The target is a divalent cation tolerance protein from Alphaproteobacteria, or possibly one domain of it: MSLPSPETALFHGEPAYRVAVQVPEADEARLRAAILAADSLKYGDYDSVTFTTQPGIQRYRSLGTGRNAPSGGVVEVPCAELAFLVPRDPAVLTQVLQAIHQVHPYEEPVVVVTEALRTRHVPGSVEDNPNKFWNRPEADWVPGDLRTAGPAGDKS

The starting design is a minibinder of 75 residues: GELEERKEEAMEAAAILLAIALPAAGLSIGDDEKTKKKVEELEERFDELWDESPDGDADYVLEEFGIAANEIANQ

Predicted structure:
């Protein structure tokens, strides 16, 4: 069953692949660099869009049939999950997965790809909405070094 | 010294990023003069990013280089 593609005055659906890769924290930045070299990870008016979890615990047992000796029991290692969306285009997906496998420190990286629907906002649809950041003071949402008045000159 | 060793390691990692970005854009290093100029531009970009990183922060340099490699390869 294919995912629905809902459309309203606020947003529309856009097909994508969601890619999630488990990676040690120390290797996450270099893996992210390799992914970005393969695809800009564009999301509307933004690019380089990723999400990385706090590290969790990856568990496995080495069977001794690969490069690692048998571990005897389950080992635990800290590991984060890096997730992002690419267009629903098999060629783009292949390039990104190749980049991951080239740079990831594991012999067998854990990578899961799912078909996804992502939402895209309809420009202008919520311009006057008081919940939106651009209808709030800049201090609520603009980093100090990017504010129009500057961090030292901001009025209270 | 230690900073020079880190730069050499980062350069090797950057070469991998270049090898990722060019094929993703449909290019190969031996194709034509346009591709060779892109490689030269990216080599200069790496040195600029490294010099801008006074602490030798390889992760920052490599993330910025990956973004730049994708942009330049697709120009």
């Amino acid at each position: 069953m294919s995912l629905p593609s809902p459309e309203t005055a606020l947003f529309h659906g856009e097909p994508a692949y969601r890619v999630a890769v488990q990676v040690p924290e120390a290797d996450e930045a270099r893996l992210r660099a390799a992914i970005l070299a393969a695809d800009s990870l564009k999301y509307g008016d933004y690019d380089s869009v990723t999400f990385t979890t706090q590290p969790g615990i990856q568990r496995y047992r080495s069977l001794g049939t690969g490069r690692n000796a048998p571990s005897g029991g389950v080992v635990e290692v800290p590991c984060a999950e890096l997730a992002f969306l690419v267009p629903r285009d098999p060629a783009v997906l292949t390039q990104v997965l190749q980049a991951i496998h080239q740079v990831h420190p594991y012999e067998e990286p854990v990578v899961v790809v799912t078909e996804a629907l992502r939402t895209r906002h309809v420009p202008g649809s919520v311009e006057d909405n008081p919940n939106k950041f651009w209808n709030r003071p800049e201090a609520d949402w603009v980093p100090g070094d990017l504010r129009t008045a500057g961090p030292a000159g901001d009025k209270s | 010294g230690e900073l020079e060793e880190r730069k050499e390691e980062a350069m090797e990692a950057a070469a991998i990023l270049l090898a990722i970005a060019l094929p993703a854009a449909g290019l190969s290093i031996g194709d034509d003069e346009k591709t060779k100029k892109k490689v030269e531009e990216l080599e200069e970009r790496f040195d600029e990013l490294w010099d801008e990183s006074p602490d030798g922060d390889a992760d920052y340099v490599l993330e910025e280089f990956g973004i730049a490699a994708n942009e330049i390869a697709n120009q």

The site is mostly helical. One stretch of the target presents the small nonpolar residues A29, A33, A34, A37 and A38, along with L36 and the positively charged R30 and R32. Another contributes Q95, Q98, A99, Q102 and V103, and loops add D39, S40, D47 and S48. Binder helix 1 rests L17, I20, A21 and A24 on the alanine-rich surface. From binder helix 3, D59 and E63 form salt bridges with target R30 and R32, respectively, and N70 hydrogen-bonds to the backbone of target A37.

All structures and outcomes here are computed, not measured, with each effect judged from how a model rates the predicted interface. Each step alters the binder and is compared with the working design, the best one so far.

Step 1 is L62M, in helix 3, where the leucine lies against target R30. The variant ranks far lower, and leucine stays. Methionine leaves R30 and only grazes target A33. Its flexible side chain may settle less readily than a branched one, but the contacts alone do not explain so large a drop.

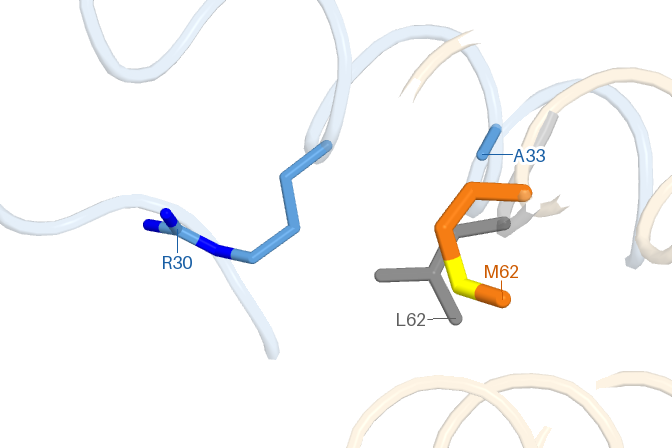
L62M beside target R30 and A33, with the old side chain in gray, the new one in orange and target residues in blue. Throughout, dashed lines are the polar contacts of just the one model drawn; the text goes by what most predictions agree on, which may be fewer bonds.

Step 2 makes the substitution A13F in helix 1, where alanine has no consistent contact with the target. The modelled interaction gets stronger, and F13 joins the working design. The ring reaches both target R30 and V103. It probably fills space that a methyl group cannot, and it suits both neighbors, since an aromatic ring can lie along an arginine and also cover a nonpolar valine.

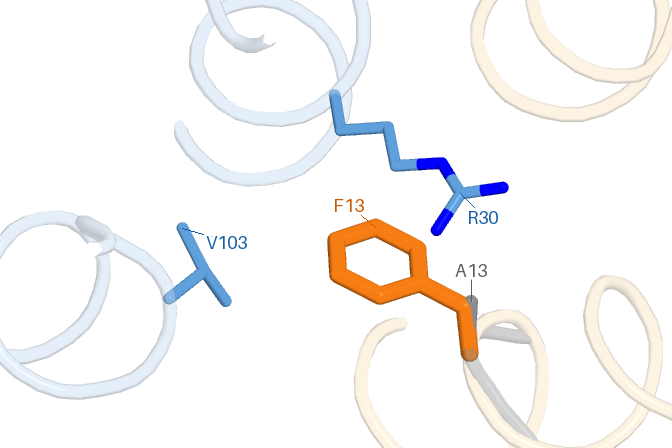
A13F with target R30 and V103.

Step 3 tries I20F in helix 1. The isoleucine nestles among target A34, A37, A38 and A99. This variant underperforms in silico and is dropped. Phenylalanine keeps A34 and A99 but trades A37 and A38 for target Q102 and V103, and binder D59 loses its salt bridge to target R30. The ring seems too large for the spot among the alanines and may nudge the binder out of place.

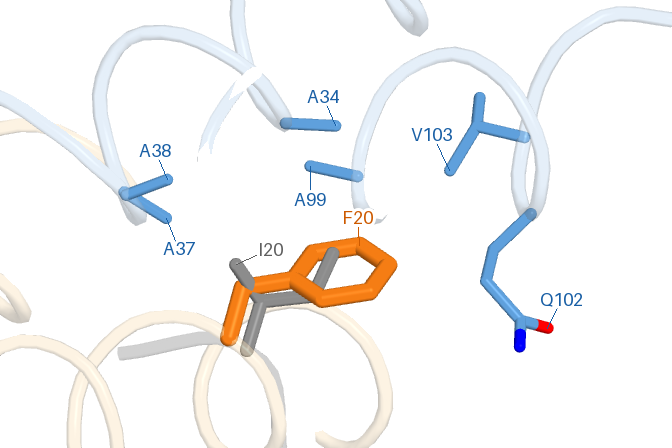
I20F with target A34, A37, A38, A99, Q102 and V103.

Step 4 combines F13I and E63L. F13 spans target R30 and V103, while E63, in helix 3, pairs with target R32 and leans on L36. The pair comes out behind in the prediction, so neither is kept. I13 reaches only R30, and L63 merely brushes R32, A33 and L36. Elsewhere, binder L17 loses target A37, and binder D59 and L62 both lose R30. Shorter reach and a missing charge pair are both plausible causes, and this step cannot separate them.

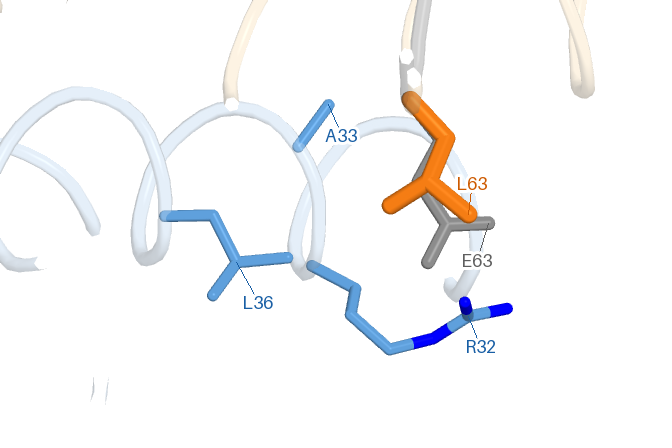
E63L with target R32, A33 and L36.

Step 5 is G66R, at a helix 3 glycine that lightly touches target A33, L36 and A37. The variant ranks far lower and is discarded. The model cannot place this binder with confidence, so there are no new contacts to read. Glycine lets a helix approach its partner closely, and a long, charged side chain probably has nowhere to go.

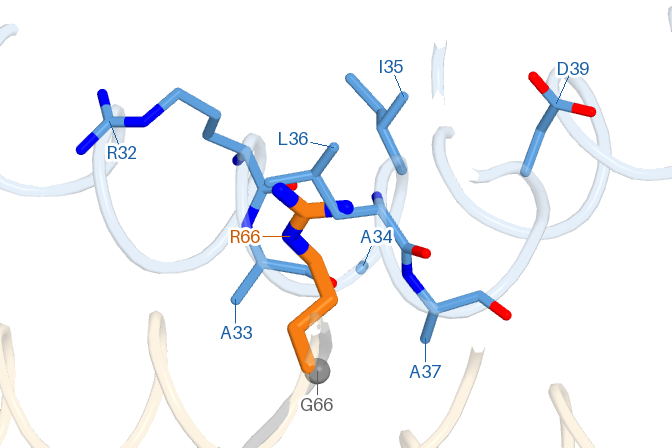
G66R laid onto the earlier design's pose, near target R32, A33, L36, A37 and D39.

Step 6 pairs P23N with L62A. P23, in helix 1, just grazes target Q95, and L62 lies against target R30. The variant outperforms the working design in silico, and both substitutions are carried forward. N23 hydrogen-bonds to Q95, a natural pairing of two amides, and removing proline may also ease the helix. A62 keeps only a faint contact with target A33, and the salt bridge from binder D59 to R30 goes. The hydrogen bond is an appealing explanation, but this step alone cannot assign credit.

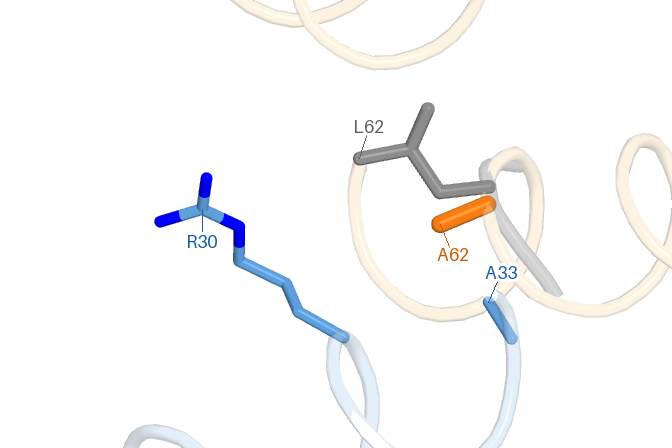
L62A with target R30 and A33.

Step 7 brings A24S and A62K. A24, in helix 1, sits against target A38 and Q95, and A62 skims target A33. The modelled interaction gets weaker, and both alanines stay. S24 keeps the same neighbors, while K62 lies against target R30, putting two positive charges together. Repulsion is a likely cost, though a hydroxyl beside the nonpolar A38 could also contribute.

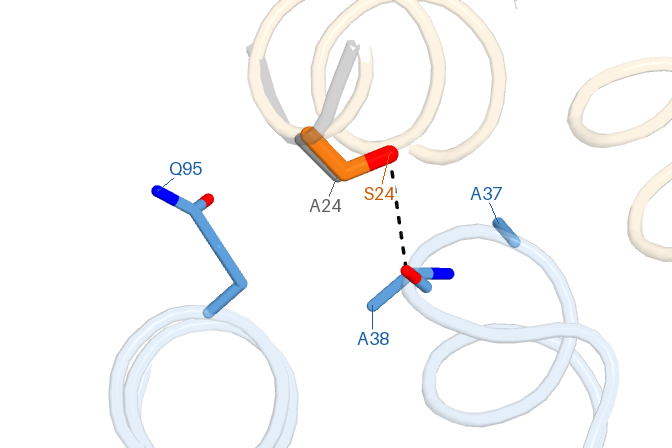
A24S with target A37, A38 and Q95.

Step 8 tests A21S, at a helix 1 alanine that rests on target A37. The ranking is about the same, and the working design keeps alanine. Serine makes the same contact, which suggests that a small side chain fits here even with a hydroxyl attached.

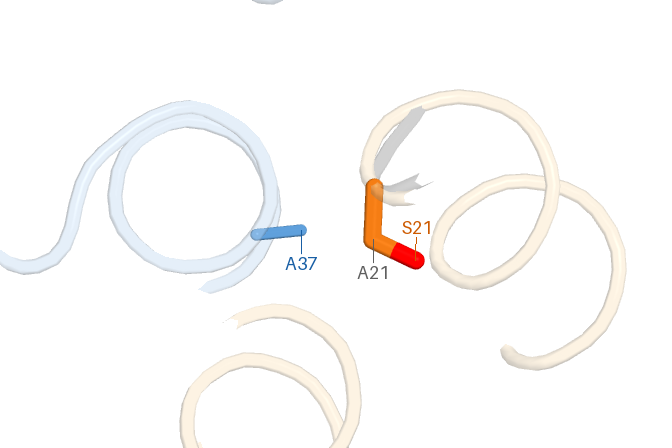
A21S with target A37.

Step 9 is G66W, at the glycine that skims target A33, L36 and A37. The variant falls far behind in the prediction and is set aside. Again, no reliable binding arrangement emerges. Tryptophan and arginine differ in chemistry but are both large, so crowding is the likely common cause.

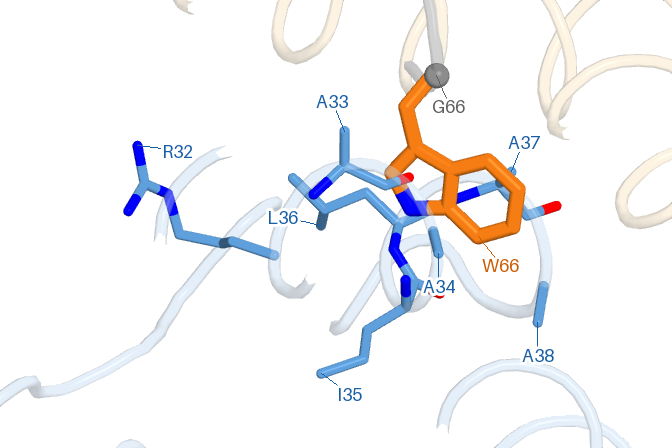
G66W laid onto the earlier design's pose, near target R32, A33, L36, A37 and A38.

Step 10 changes helix 3 with E63A and I67N. E63 forms the salt bridge with target R32, and I67 rests on target L36. Together the substitutions are expected to hurt, and neither is adopted. A63 has only glancing contact with R32, A33 and L36. N67 still meets L36 and adds a hydrogen bond to target S48. That bond apparently cannot make up for the lost charge pair, the more polar partner for L36, or both.

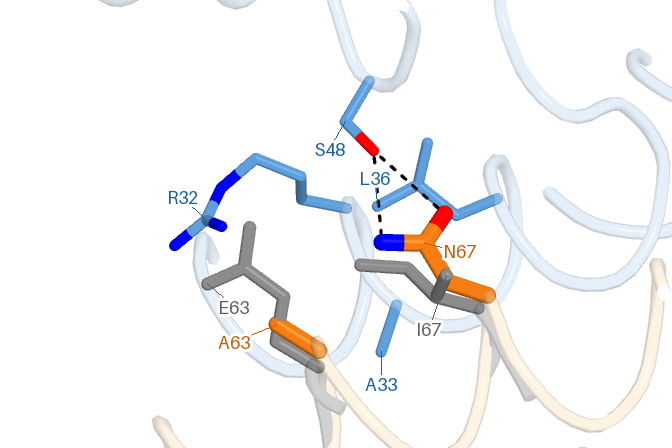
E63A and I67N with target R32, L36 and S48.

Step 11 combines F13E and E63A, replacing the ring that spans target R30 and V103 and the glutamate paired with target R32. The modelled interaction gets much weaker, and the working design stands. E13 touches R30 without forming a salt bridge and misses V103, while A63 only brushes R32 and A33. Losing nonpolar coverage and a charge pair at once may explain the size of the drop.

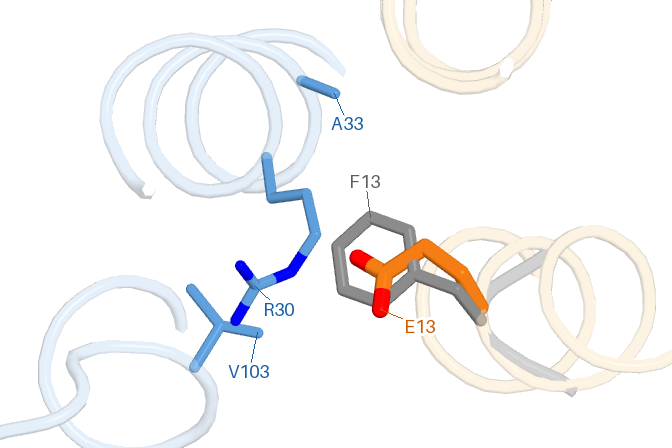
F13E with target R30, A33 and V103.

Step 12 is A62L, restoring leucine where alanine skims target A33. The variant comes out about level in the prediction, so A62 stays. Leucine regains its contact with target R30, and binder E9 gains a salt bridge to that arginine, with no net benefit. Because the two residues perform alike alongside N23, the gain in step 6 most likely comes from P23N.

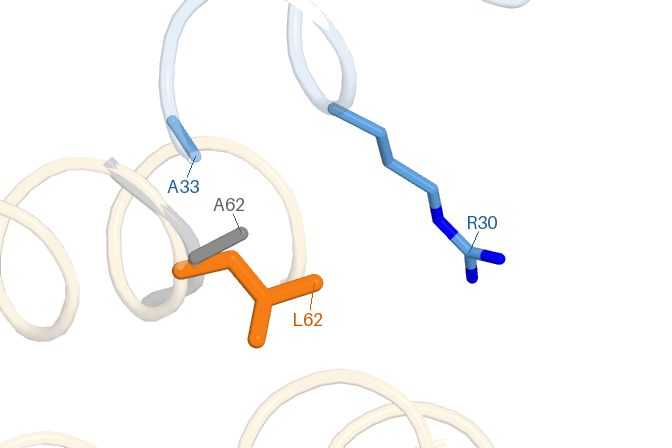
A62L with target R30 and A33.

Step 13 tries I16A in helix 1, where isoleucine has only a slight contact with target V103. The modelled interaction is essentially unchanged, and I16 is retained. Alanine makes no consistent contact, so this position appears to lie at the margin of the interface.

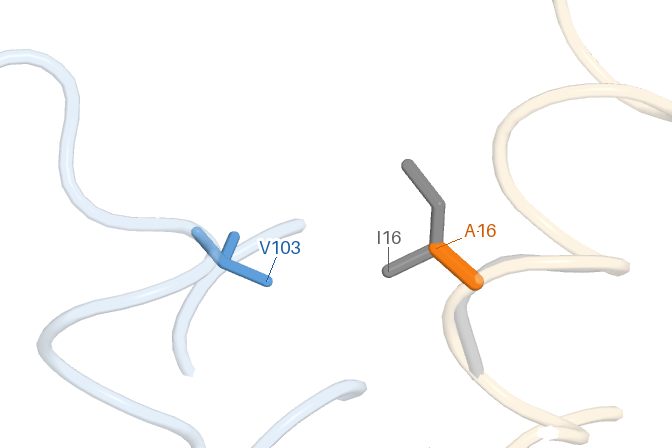
I16A with target V103.

Step 14 makes F13I alone, replacing the ring that meets target R30 and V103. The variant ranks lower, and phenylalanine stays. Isoleucine keeps R30 but falls short of V103. Being nonpolar is apparently not enough here, and the ring's reach or flat shape seems to matter. This substitution could therefore account for at least part of the loss in step 4.

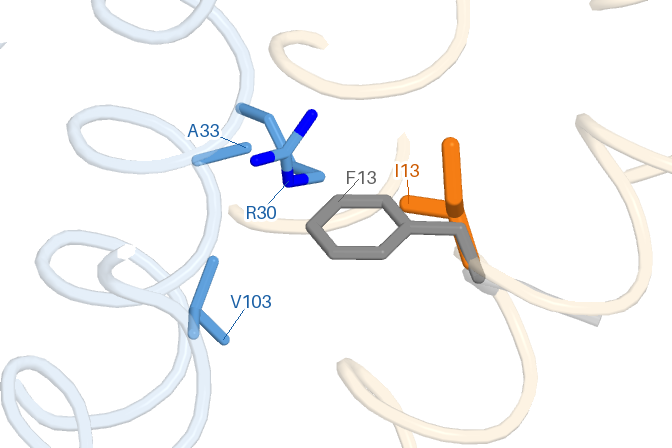
F13I with target R30, A33 and V103.

Step 15 pairs F13E with A62S. F13 bridges target R30 and V103, and A62 grazes target A33. The pair underperforms in silico and is not kept. E13 again touches only R30, while S62 grazes A33 just as alanine does, making the lost ring the likelier cause. The drop is milder than in step 11, where F13E comes with E63A, which hints that the salt bridge to target R32 has value of its own.

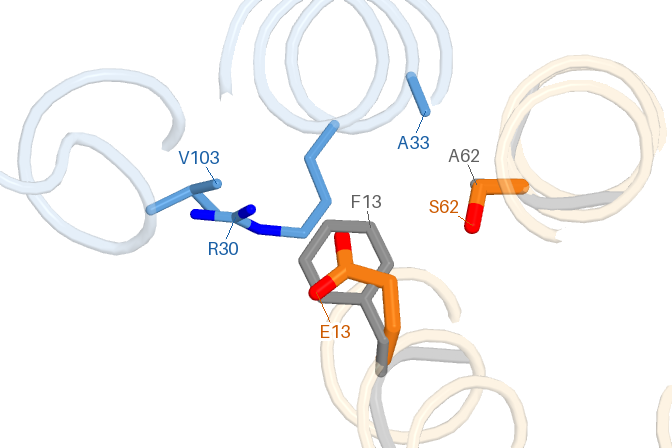
F13E with target R30, A33 and V103.

Step 16 is G66A, at the glycine lying close to target A33, L36 and A37. It is expected neither to help nor to hurt, and glycine remains. Alanine sits more fully against all three, while binder I67 loses its contact with L36, so the changes may cancel. There seems to be room for a methyl group, though not for arginine or tryptophan.

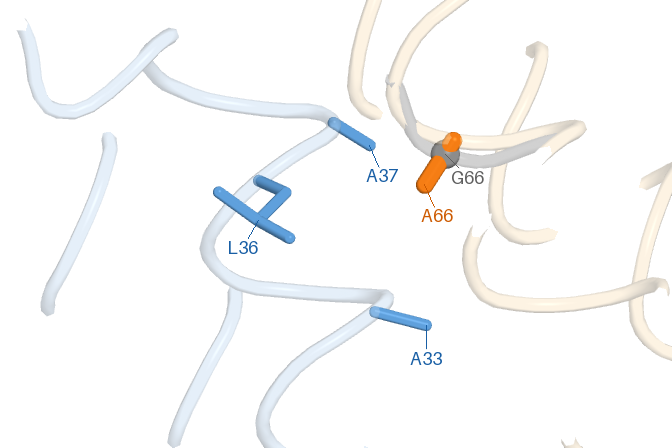
G66A with target A33, L36 and A37.

Step 17 combines I16K and L17V in helix 1. I16 grazes target V103, and L17 lies across target A33, A34 and A37. The variant ranks about the same, and neither substitution is taken up. K16 has no consistent contact, in keeping with a marginal position, and V17 only brushes A33 and A37. The contacts do not explain why this thinner coverage costs so little.

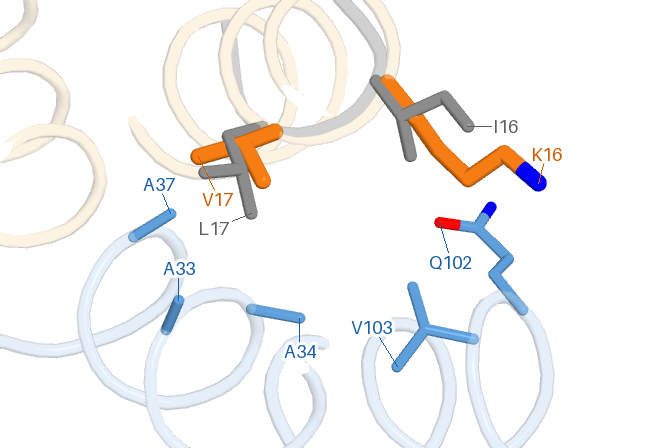
L17V and I16K with target A33, A34, A37, Q102 and V103.

The best design overall is the one from step 6, carrying A13F, P23N and L62A. It ranks far higher than the starting design, and its interface is predicted with confidence.

Its sequence is: GELEERKEEAMEFAAILLAIALNAAGLSIGDDEKTKKKVEELEERFDELWDESPDGDADYVAEEFGIAANEIANQ

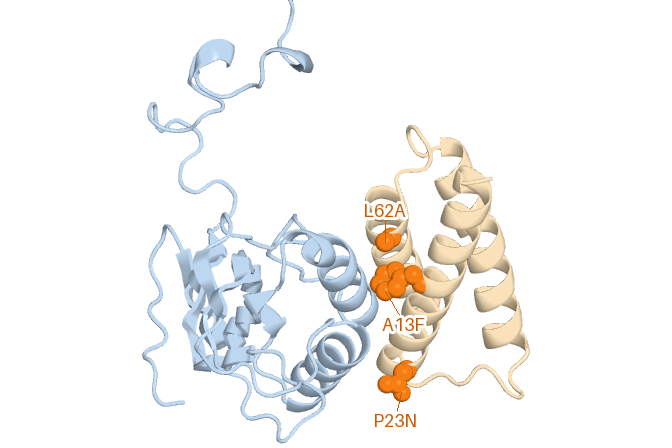
The whole final complex, with the target in pale blue, the binder in pale orange and side chains that differ from the start as orange spheres.

Against this target, the predictions favor a close, mostly nonpolar fit over the alanine-rich surface, with polar contacts around it. On binder helix 1, they prefer an aromatic ring at 13 that spans target R30 and V103, and isoleucine over phenylalanine at 20, among target A34, A37, A38 and A99. Asparagine at 23 is favored, probably for its hydrogen bond to target Q95. Small residues at 21 and 24 cover target A37 and A38. Position 16 is permissive, and 17 appears to accept valine as well as leucine.

On binder helix 3, the predictions favor glycine or alanine at 66, and alanine or leucine at 62. They also support keeping E63 for target R32 and I67 for target L36, although both are changed only alongside other substitutions. Binder N70 retains its hydrogen bond to the backbone of target A37, but its importance is untested. The choices to avoid, by these predictions, are bulk at 66, methionine at 62, giving up the ring at 13, and probably a positive charge at 62 beside target R30.